# A helical minibinder against a Microviridae nonstructural protein

The binder covers a largely hydrophobic patch of strands and neighbouring loops on a nonstructural protein from Microviridae sp.

Target sequence: MKTILCSIFDIKSGVYTAPSAFMNDATAIRSATILRADPASPMYAHPEDYVLYKIGEFENTDCSITMETPPIPLGKFIEFKVPAAPTAVDPKNENDPRLEEAKS

Starting binder, 78 residues: DDSKSDAEKMQLKLELQVLMAVLQYFMENPDQFSKKALKNLKKQLEKAIKRAKNLGYSFADELDEELIERFLKYVDKN

Computed backbone of the complex, before any changes:
């Protein structure tokens, strides 16, 4: 099975994180979007300072590693859409004032 | 001079980090690797280490030498 290998580049430090494997670009971007929305992660506080890079491909049947030279930017974390609040409610509850606070 | 060499060193650091992650996965799952896969991984590891030496790069921070030694002994026995 072939996966893509990605790493996060910190523009301020000039350092790449340890690599992670994903099924494709879309799944890597989905995971980055979750990290951007996680208050514990530095990508939440400073999404302009981090870039998701595709750095290679991995074939697990023969352990083939193909490096991207140079790495391919999949996007800055500031560009990844923040997921909607998990308690979003259907419009029929529009009169509940707590729905607006859940959106923040 | 050093900006091109710095780019090559950064590229090699990424490759070495990937190799270490795959070797760590081997340690956790040794039965999932075929002889062909292990030989190919050995080739890629040796090629990357040779490139590191040719660049005059210290790879002590990127390489777990105990992990590498265990892997190479396993491949040589099998």
């Amino acid at each position: 099975m072939k996966t893509i290998l990605c790493s996060i580049f910190d523009i301020k430090s000039g350092v790449y994180t340890a690599p992670s494997a994903f099924m494709n670009d879309a799944t890597a971007i989905r995971s980055a979007t979750i990290l951007r929305a996680d208050p514990a992660s530095p990508m939440y506080a400073h999404p302009e300072d981090y870039v998701l890079y595709k750095i290679g491909e991995f074939e697990n049947t023969d352990c083939s590693i193909t490096m991207e030279t140079p790495p391919i930017p999949l996007g800055k974390f500031i560009e990844f859409k923040v997921p909607a609040a998990p308690t979003a409610v259907d419009p029929k509850n529009e009169n509940d004032p707590r729905l607006e606070e859940a959106k923040s | 001079d050093d900006s091109k060499s710095d780019a090559e060193k950064m590229q090699l650091k990424l490759e070495l980090q990937v190799l270490m992650a795959v070797l760590q996965y081997f340690m956790e799952n040794p039965d999932q690797f075929s002889k062909k896969a292990l030989k190919n991984l050995k080739k890629q590891l040796e090629k990357a280490i040779k490139r590191a030496k040719n660049l005059g790069y210290s790879f002590a921070d990127e390489l777990d030498e105990e992990l590498i030694e265990r892997f190479l002994k396993y491949v040589d026995k099998n």

At the start, binder helix 1 lies across target L5, Y16, P19, I55, F58, I65 and M67. The following loop and helix 2 meet target D62 through I65, partly through hydrogen bonds to the backbone. All structures and binding changes here are computational predictions, not measurements. Each design modifies the working design, the best so far, and is compared with it. Substitutions always refer to the binder.

## Design 1: helix 1, helix 2 and a loop

E15->Y/M20->Q/A37->M/S58->D ranks higher than the start and becomes the working design. Where glutamate reached only target M67, Y15 also packs against I65. M37 keeps alanine's contacts with target D62 and C63 and extends to T61. Positions 20 and 58 make no lasting contact before or after. Nearby, binder Q17 gains target P19 and K36 gains D62, while Q11 loses T69 and V18 loses M67. Broader nonpolar coverage may explain the gain, but no single substitution can be credited.

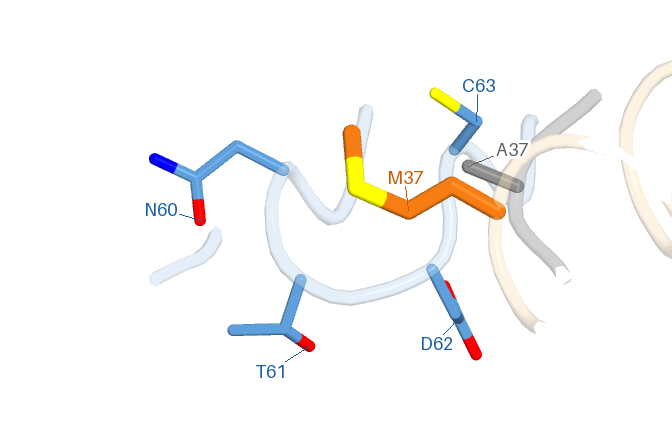
A37->M beside target N60, T61, D62 and C63, with the old side chain gray, the new one orange and target residues blue. Only one of the repeated predictions is pictured each time, with dashes for its possible hydrogen bonds; the description keeps to bonds found in a majority of the models.

## Design 2: position 14

L14->N is predicted to bind far more weakly. Leucine on helix 1 packs against target Y16 and I55, whereas the asparagine variant has no reliable placement on the target. A polar amide probably cannot replace leucine's hydrocarbon between an aromatic ring and an aliphatic side chain. L14 stays.

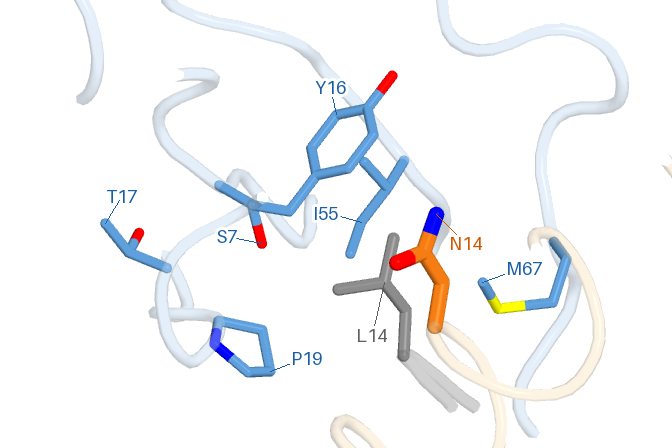
L14->N with target S7, Y16, T17, P19, I55 and M67.

## Design 3: position 15

Y15->M ranks about level with the working design, which keeps tyrosine. Methionine covers the same target residues, I65 and M67. This suggests that the site needs a sizeable nonpolar surface and has no particular need for a ring or hydroxyl.

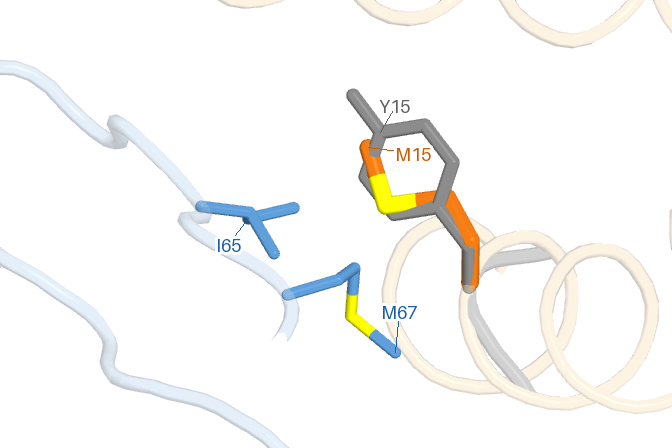
Y15->M next to target I65 and M67.

## Design 4: position 19

L19->T is expected to reduce affinity sharply and is dropped. Leucine reaches from helix 1 to target I65, and with threonine the binding mode becomes uncertain. Threonine is shorter, more polar and less suited to a helix, so it may both uncover I65 and unsettle the binder.

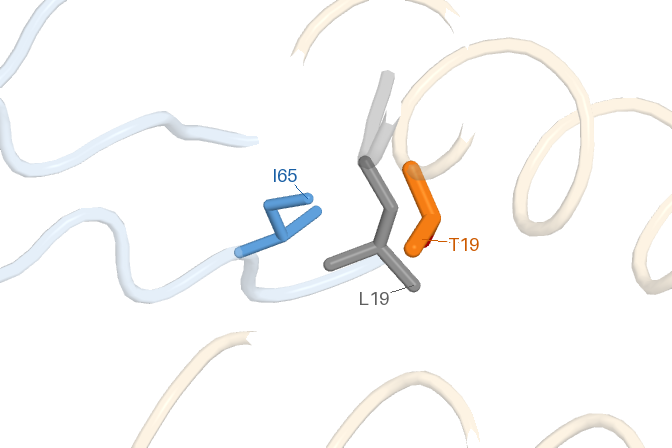
L19->T beside target I65.

## Design 5: positions 18, 19 and 44

V18->R/L19->K/Q44->A ranks far lower, with no dependable bound arrangement. In the working design, which is retained, V18 packs on target L5, P19 and I65, and L19 shares I65. From helix 2, Q44 lies against target S64 and hydrogen bonds to the backbone of C63 and I65. The substitutions bring positive charges to a hydrophobic patch and remove the bonding amide, and any of them could be responsible.

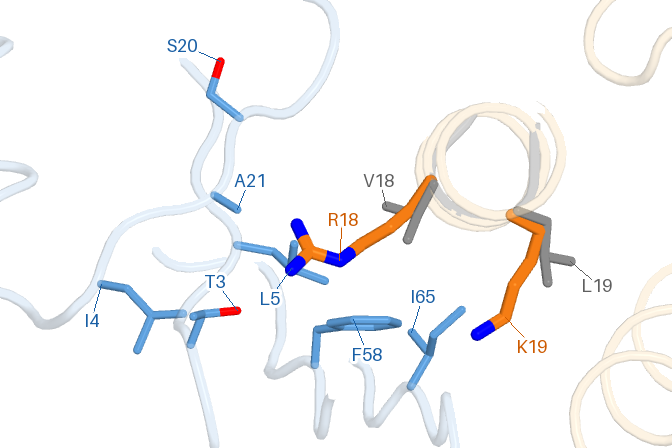
V18->R and L19->K, overlaid on the earlier pose, with target T3, I4, L5, S20, A21, F58 and I65.

## Design 6: positions 11, 14, 41 and 44

With Q11->E/L14->F/L41->V/Q44->K, predicted binding is much weaker, and the set is discarded. The variant cannot be placed with confidence. Beforehand, Q11 only grazes target M67 and T69, and L41 only grazes C63, so the changes at 14 and 44 are likelier causes. Phenylalanine may fit poorly against target Y16 and I55, while lysine lacks glutamine's ability to both donate and accept hydrogen bonds. Neither is tested alone.

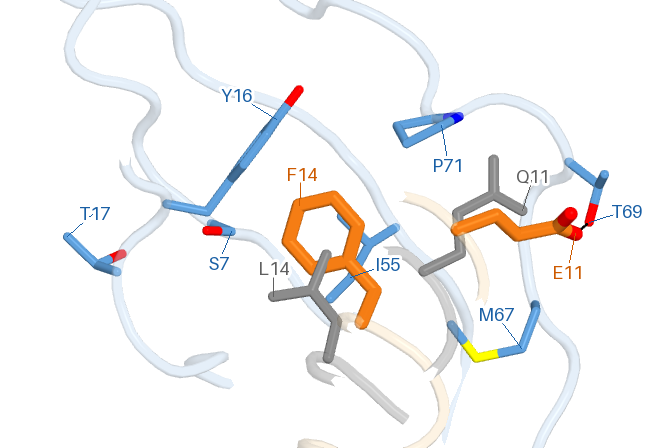
L14->F and Q11->E with target S7, Y16, T17, I55, M67, T69 and P71.

## Design 7: positions 19, 36 and 44

L19->K/K36->L/Q44->Y also ranks far below the working design and is set aside. No convincing pose emerges. Lysine again replaces the leucine on target I65, position 36 loses its positive charge beside target D62, and a bulky ring replaces the amide that bonds to the target backbone. All are plausible costs, but they cannot be separated.

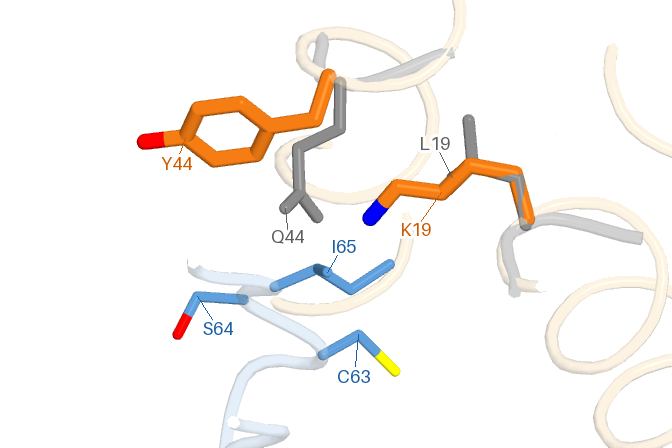
Q44->Y and L19->K, superimposed on the earlier pose, near target C63, S64 and I65.

## Design 8: positions 15, 41 and 44

Y15->N/L41->V/Q44->E is expected to lower affinity greatly, so the working design stands. The variant's placement is unresolved. Asparagine offers little of the nonpolar surface that tyrosine or methionine gives target I65 and M67, and valine shortens a marginal contact with C63. Charged glutamate has glutamine's shape but cannot donate a hydrogen bond to a backbone carbonyl. The loss belongs to the combination.

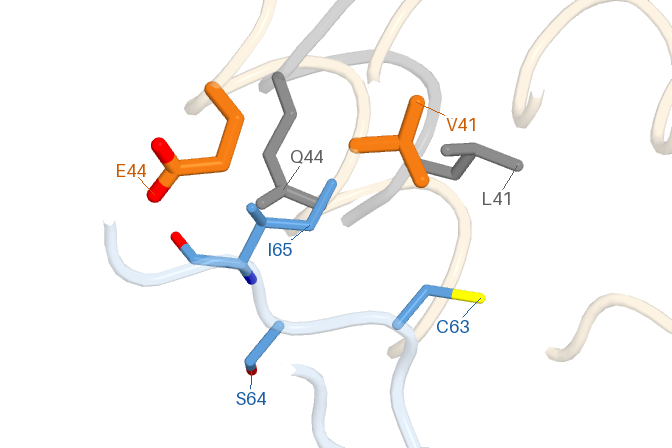
Q44->E and L41->V alongside target C63, S64 and I65.

## Design 9: position 33

F33->E ranks far lower and is not kept. From the loop between helices 1 and 2, phenylalanine packs on target C63, and replacing it leaves no trustworthy pose. A carboxylate is a poor partner for this nonpolar spot, and the ring may also help hold the binder's loop in shape.

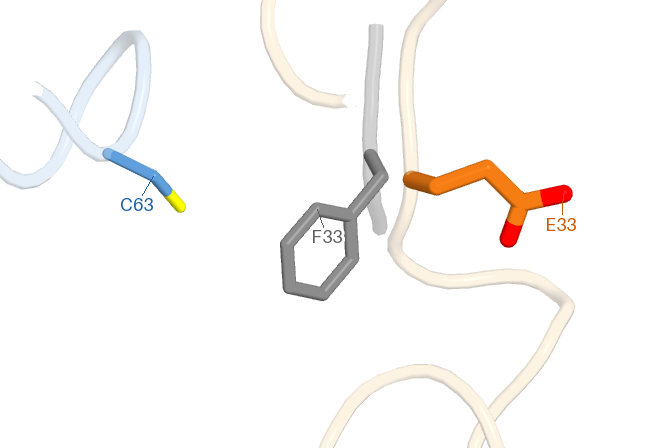
F33->E beside target C63.

## Design 10: position 10

M10->Q is expected to enhance affinity and joins the working design. Glutamine packs on target Y16 just as methionine does. On helix 2, L41 gains target C63, while K36 loses D62 and M37 loses T61. These shifts do not clearly explain the gain, though an amide may suit the edge of the patch better than methionine.

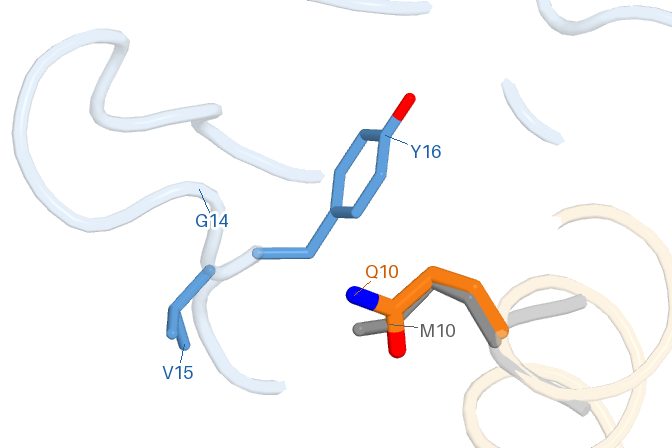
M10->Q with target G14, V15 and Y16.

## Design 11: positions 11 and 27

Q11->R/M27->E is predicted to bind more tightly, and both substitutions carry forward. In the preceding model, Q11 packs on target M67 and hydrogen bonds to T69 and the E68 backbone. R11 simply packs on T69, and binder L41 loses target C63. Position 27 stays out of the interface. The contacts do not account for the improvement. Arginine's charge near target E68 might help, but its effect cannot be separated from that of E27.

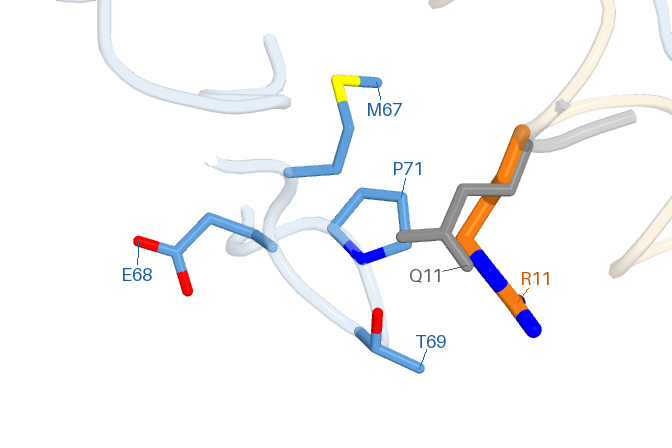
Q11->R near target M67, E68, T69 and P71.

## Design 12: position 74

Y74->H leaves predicted affinity essentially unchanged and is not adopted. Neither side chain makes steady contact with the target from this helix 3 position, which fits the neutral result.

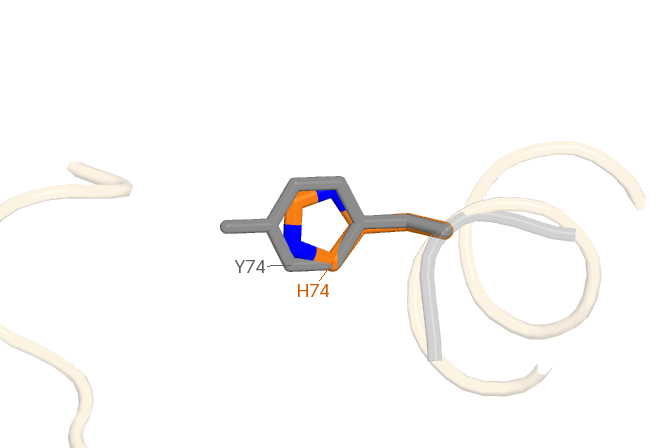
Y74->H, with no target residue close enough to draw.

## Design 13: position 9

K9->Q ranks about the same, and lysine stays. Although position 9 is on helix 1, neither residue engages the target, so its positive charge appears dispensable.

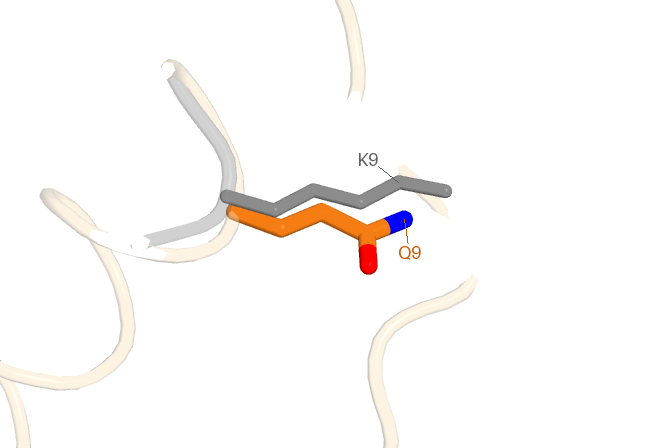
K9->Q, with no target residue within drawing range.

## Design 14: positions 1, 21 and 47

D1->S/A21->Q/K47->E ranks higher and becomes the working design. Alanine at 21 makes no steady contact, but the longer glutamine reaches from helix 1 to hydrogen bond with the backbone of target P19. Position 1 at the terminus and position 47 on helix 2 remain clear of the target. The new bond is the most direct explanation, although the accompanying charge changes could contribute.

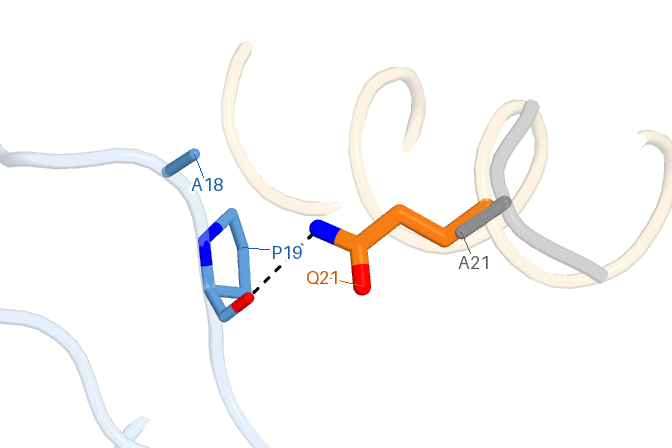
A21->Q beside target A18 and P19.

## Design 15: position 37

For M37->I, the prediction is much weaker binding, and methionine is retained. M37 packs on target D62 and C63, whereas I37 lies against target G14 and V15 in a different binding pose. Both alanine and methionine sit at the original site, so isoleucine's branching close to the backbone may be the problem, either for local packing or for helix 2.

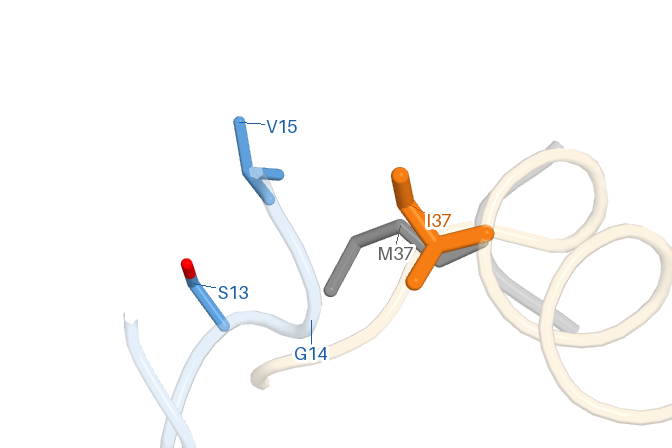
M37->I, with the old binder laid onto the new pose, near target S13, G14 and V15.

## Design 16: positions 21 and 33

Q21->W/F33->V ranks far lower and is not carried forward. W21 trades the hydrogen bond to target P19 for packing on target L5, P19, A21 and F58, while V33 no longer holds contact with C63. Binder F26 and L41 move onto target C63, and V18 gains M67. However, Q44 loses target S64 and its bond to the I65 backbone, and Q10 loses a bond to the G14 backbone that it makes in the working design. The added packing apparently cannot compensate. Losing F33 may be enough, given design 9, so tryptophan's own effect is unknown.

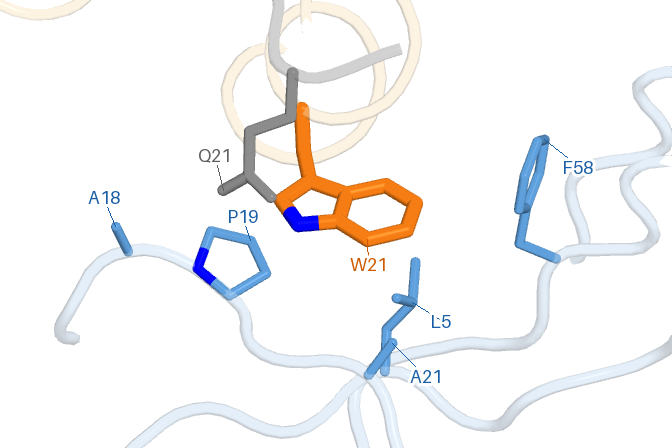
Q21->W with target L5, A18, P19, A21 and F58.

## Design 17: positions 11, 14 and 19

R11->N/L14->Y/L19->V is expected to cut affinity substantially, and the working design is kept. N11 gives up arginine's packing on target T69 and P71 for a hydrogen bond to the E68 backbone. Y14 preserves leucine's contacts with target Y16, P19 and I55, and also packs on and bonds to S7. V19 scarcely reaches target I65. Binder Q44 gains packing on I65, while Q10 loses its bond to target G14. The shortened residue 19 is a plausible cause, echoing threonine, but it is not isolated.

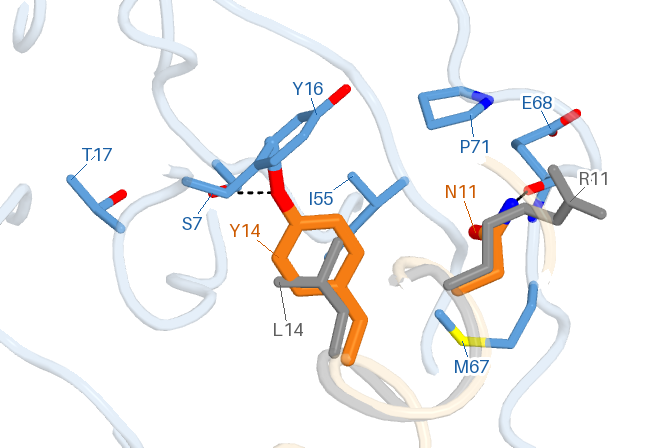
L14->Y and R11->N, with the old binder laid onto the new pose, among target S7, Y16, T17, I55, M67, E68 and P71.

## Design 18: position 33

F33->S is predicted to bind much more weakly and is dropped. The ring that rests on target C63 is gone, and the variant finds no reliable pose. Serine is uncharged, so the result with glutamate probably reflects more than charge. Together with valine, these variants point to a need for a large hydrophobic side chain.

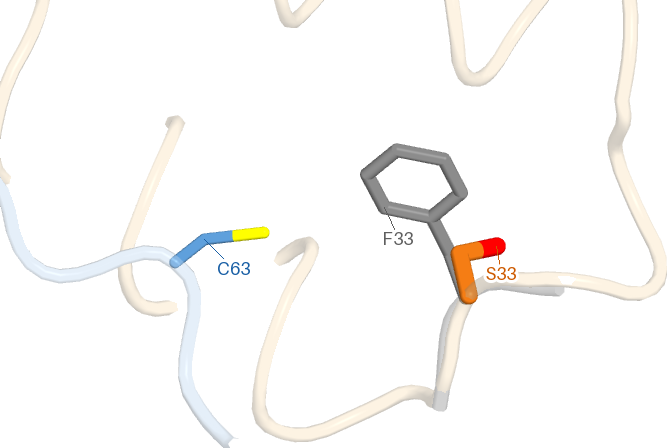
F33->S, overlaid on the earlier pose, beside target C63.

## The final design and what the target wants

Design 14 is the best overall. It ranks far higher than the start, has a confidently predicted interface, and carries D1->S/M10->Q/Q11->R/E15->Y/M20->Q/A21->Q/M27->E/A37->M/K47->E/S58->D.

Final sequence: SDSKSDAEKQRLKLYLQVLQQVLQYFEENPDQFSKKMLKNLKKQLEEAIKRAKNLGYDFADELDEELIERFLKYVDKN

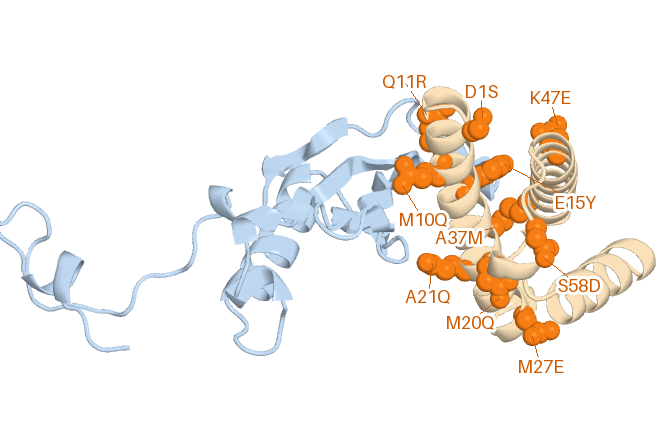
The final complex, with the target pale blue, the binder pale orange and side chains that differ from the start as orange spheres.

The predictions favor a hydrophobic face on helix 1, with L14 on target Y16, P19 and I55, L19 on target I65, and tyrosine or methionine at 15 over target I65 and M67. In the loop, they favor phenylalanine at 33 against target C63. Single substitutions give the clearest support for L14, L19 and F33. Binder V18 and V22 extend the face over target L5 and F58, but V18 is changed only in combination and V22 is untested.

Around this core, the favored designs use long polar side chains. Q10, Q21 and Q44 bond to the target backbone at G14, P19 and C63/I65 respectively, and N40 bonds to that of D62. R11 lies on target T69 and P71, and M37 covers target D62 and C63. Every design replacing Q44 ranks far lower, though each has other substitutions too. Positions 9 and 74 tolerate the changes tried.

The predictions argue against polar or charged residues in the hydrophobic core, shorter side chains at 19 or 33, and isoleucine at 37. Aromatic replacements at 14 and 21 appear only in lower-ranking combinations, where the contacts they may add do not make up for the losses.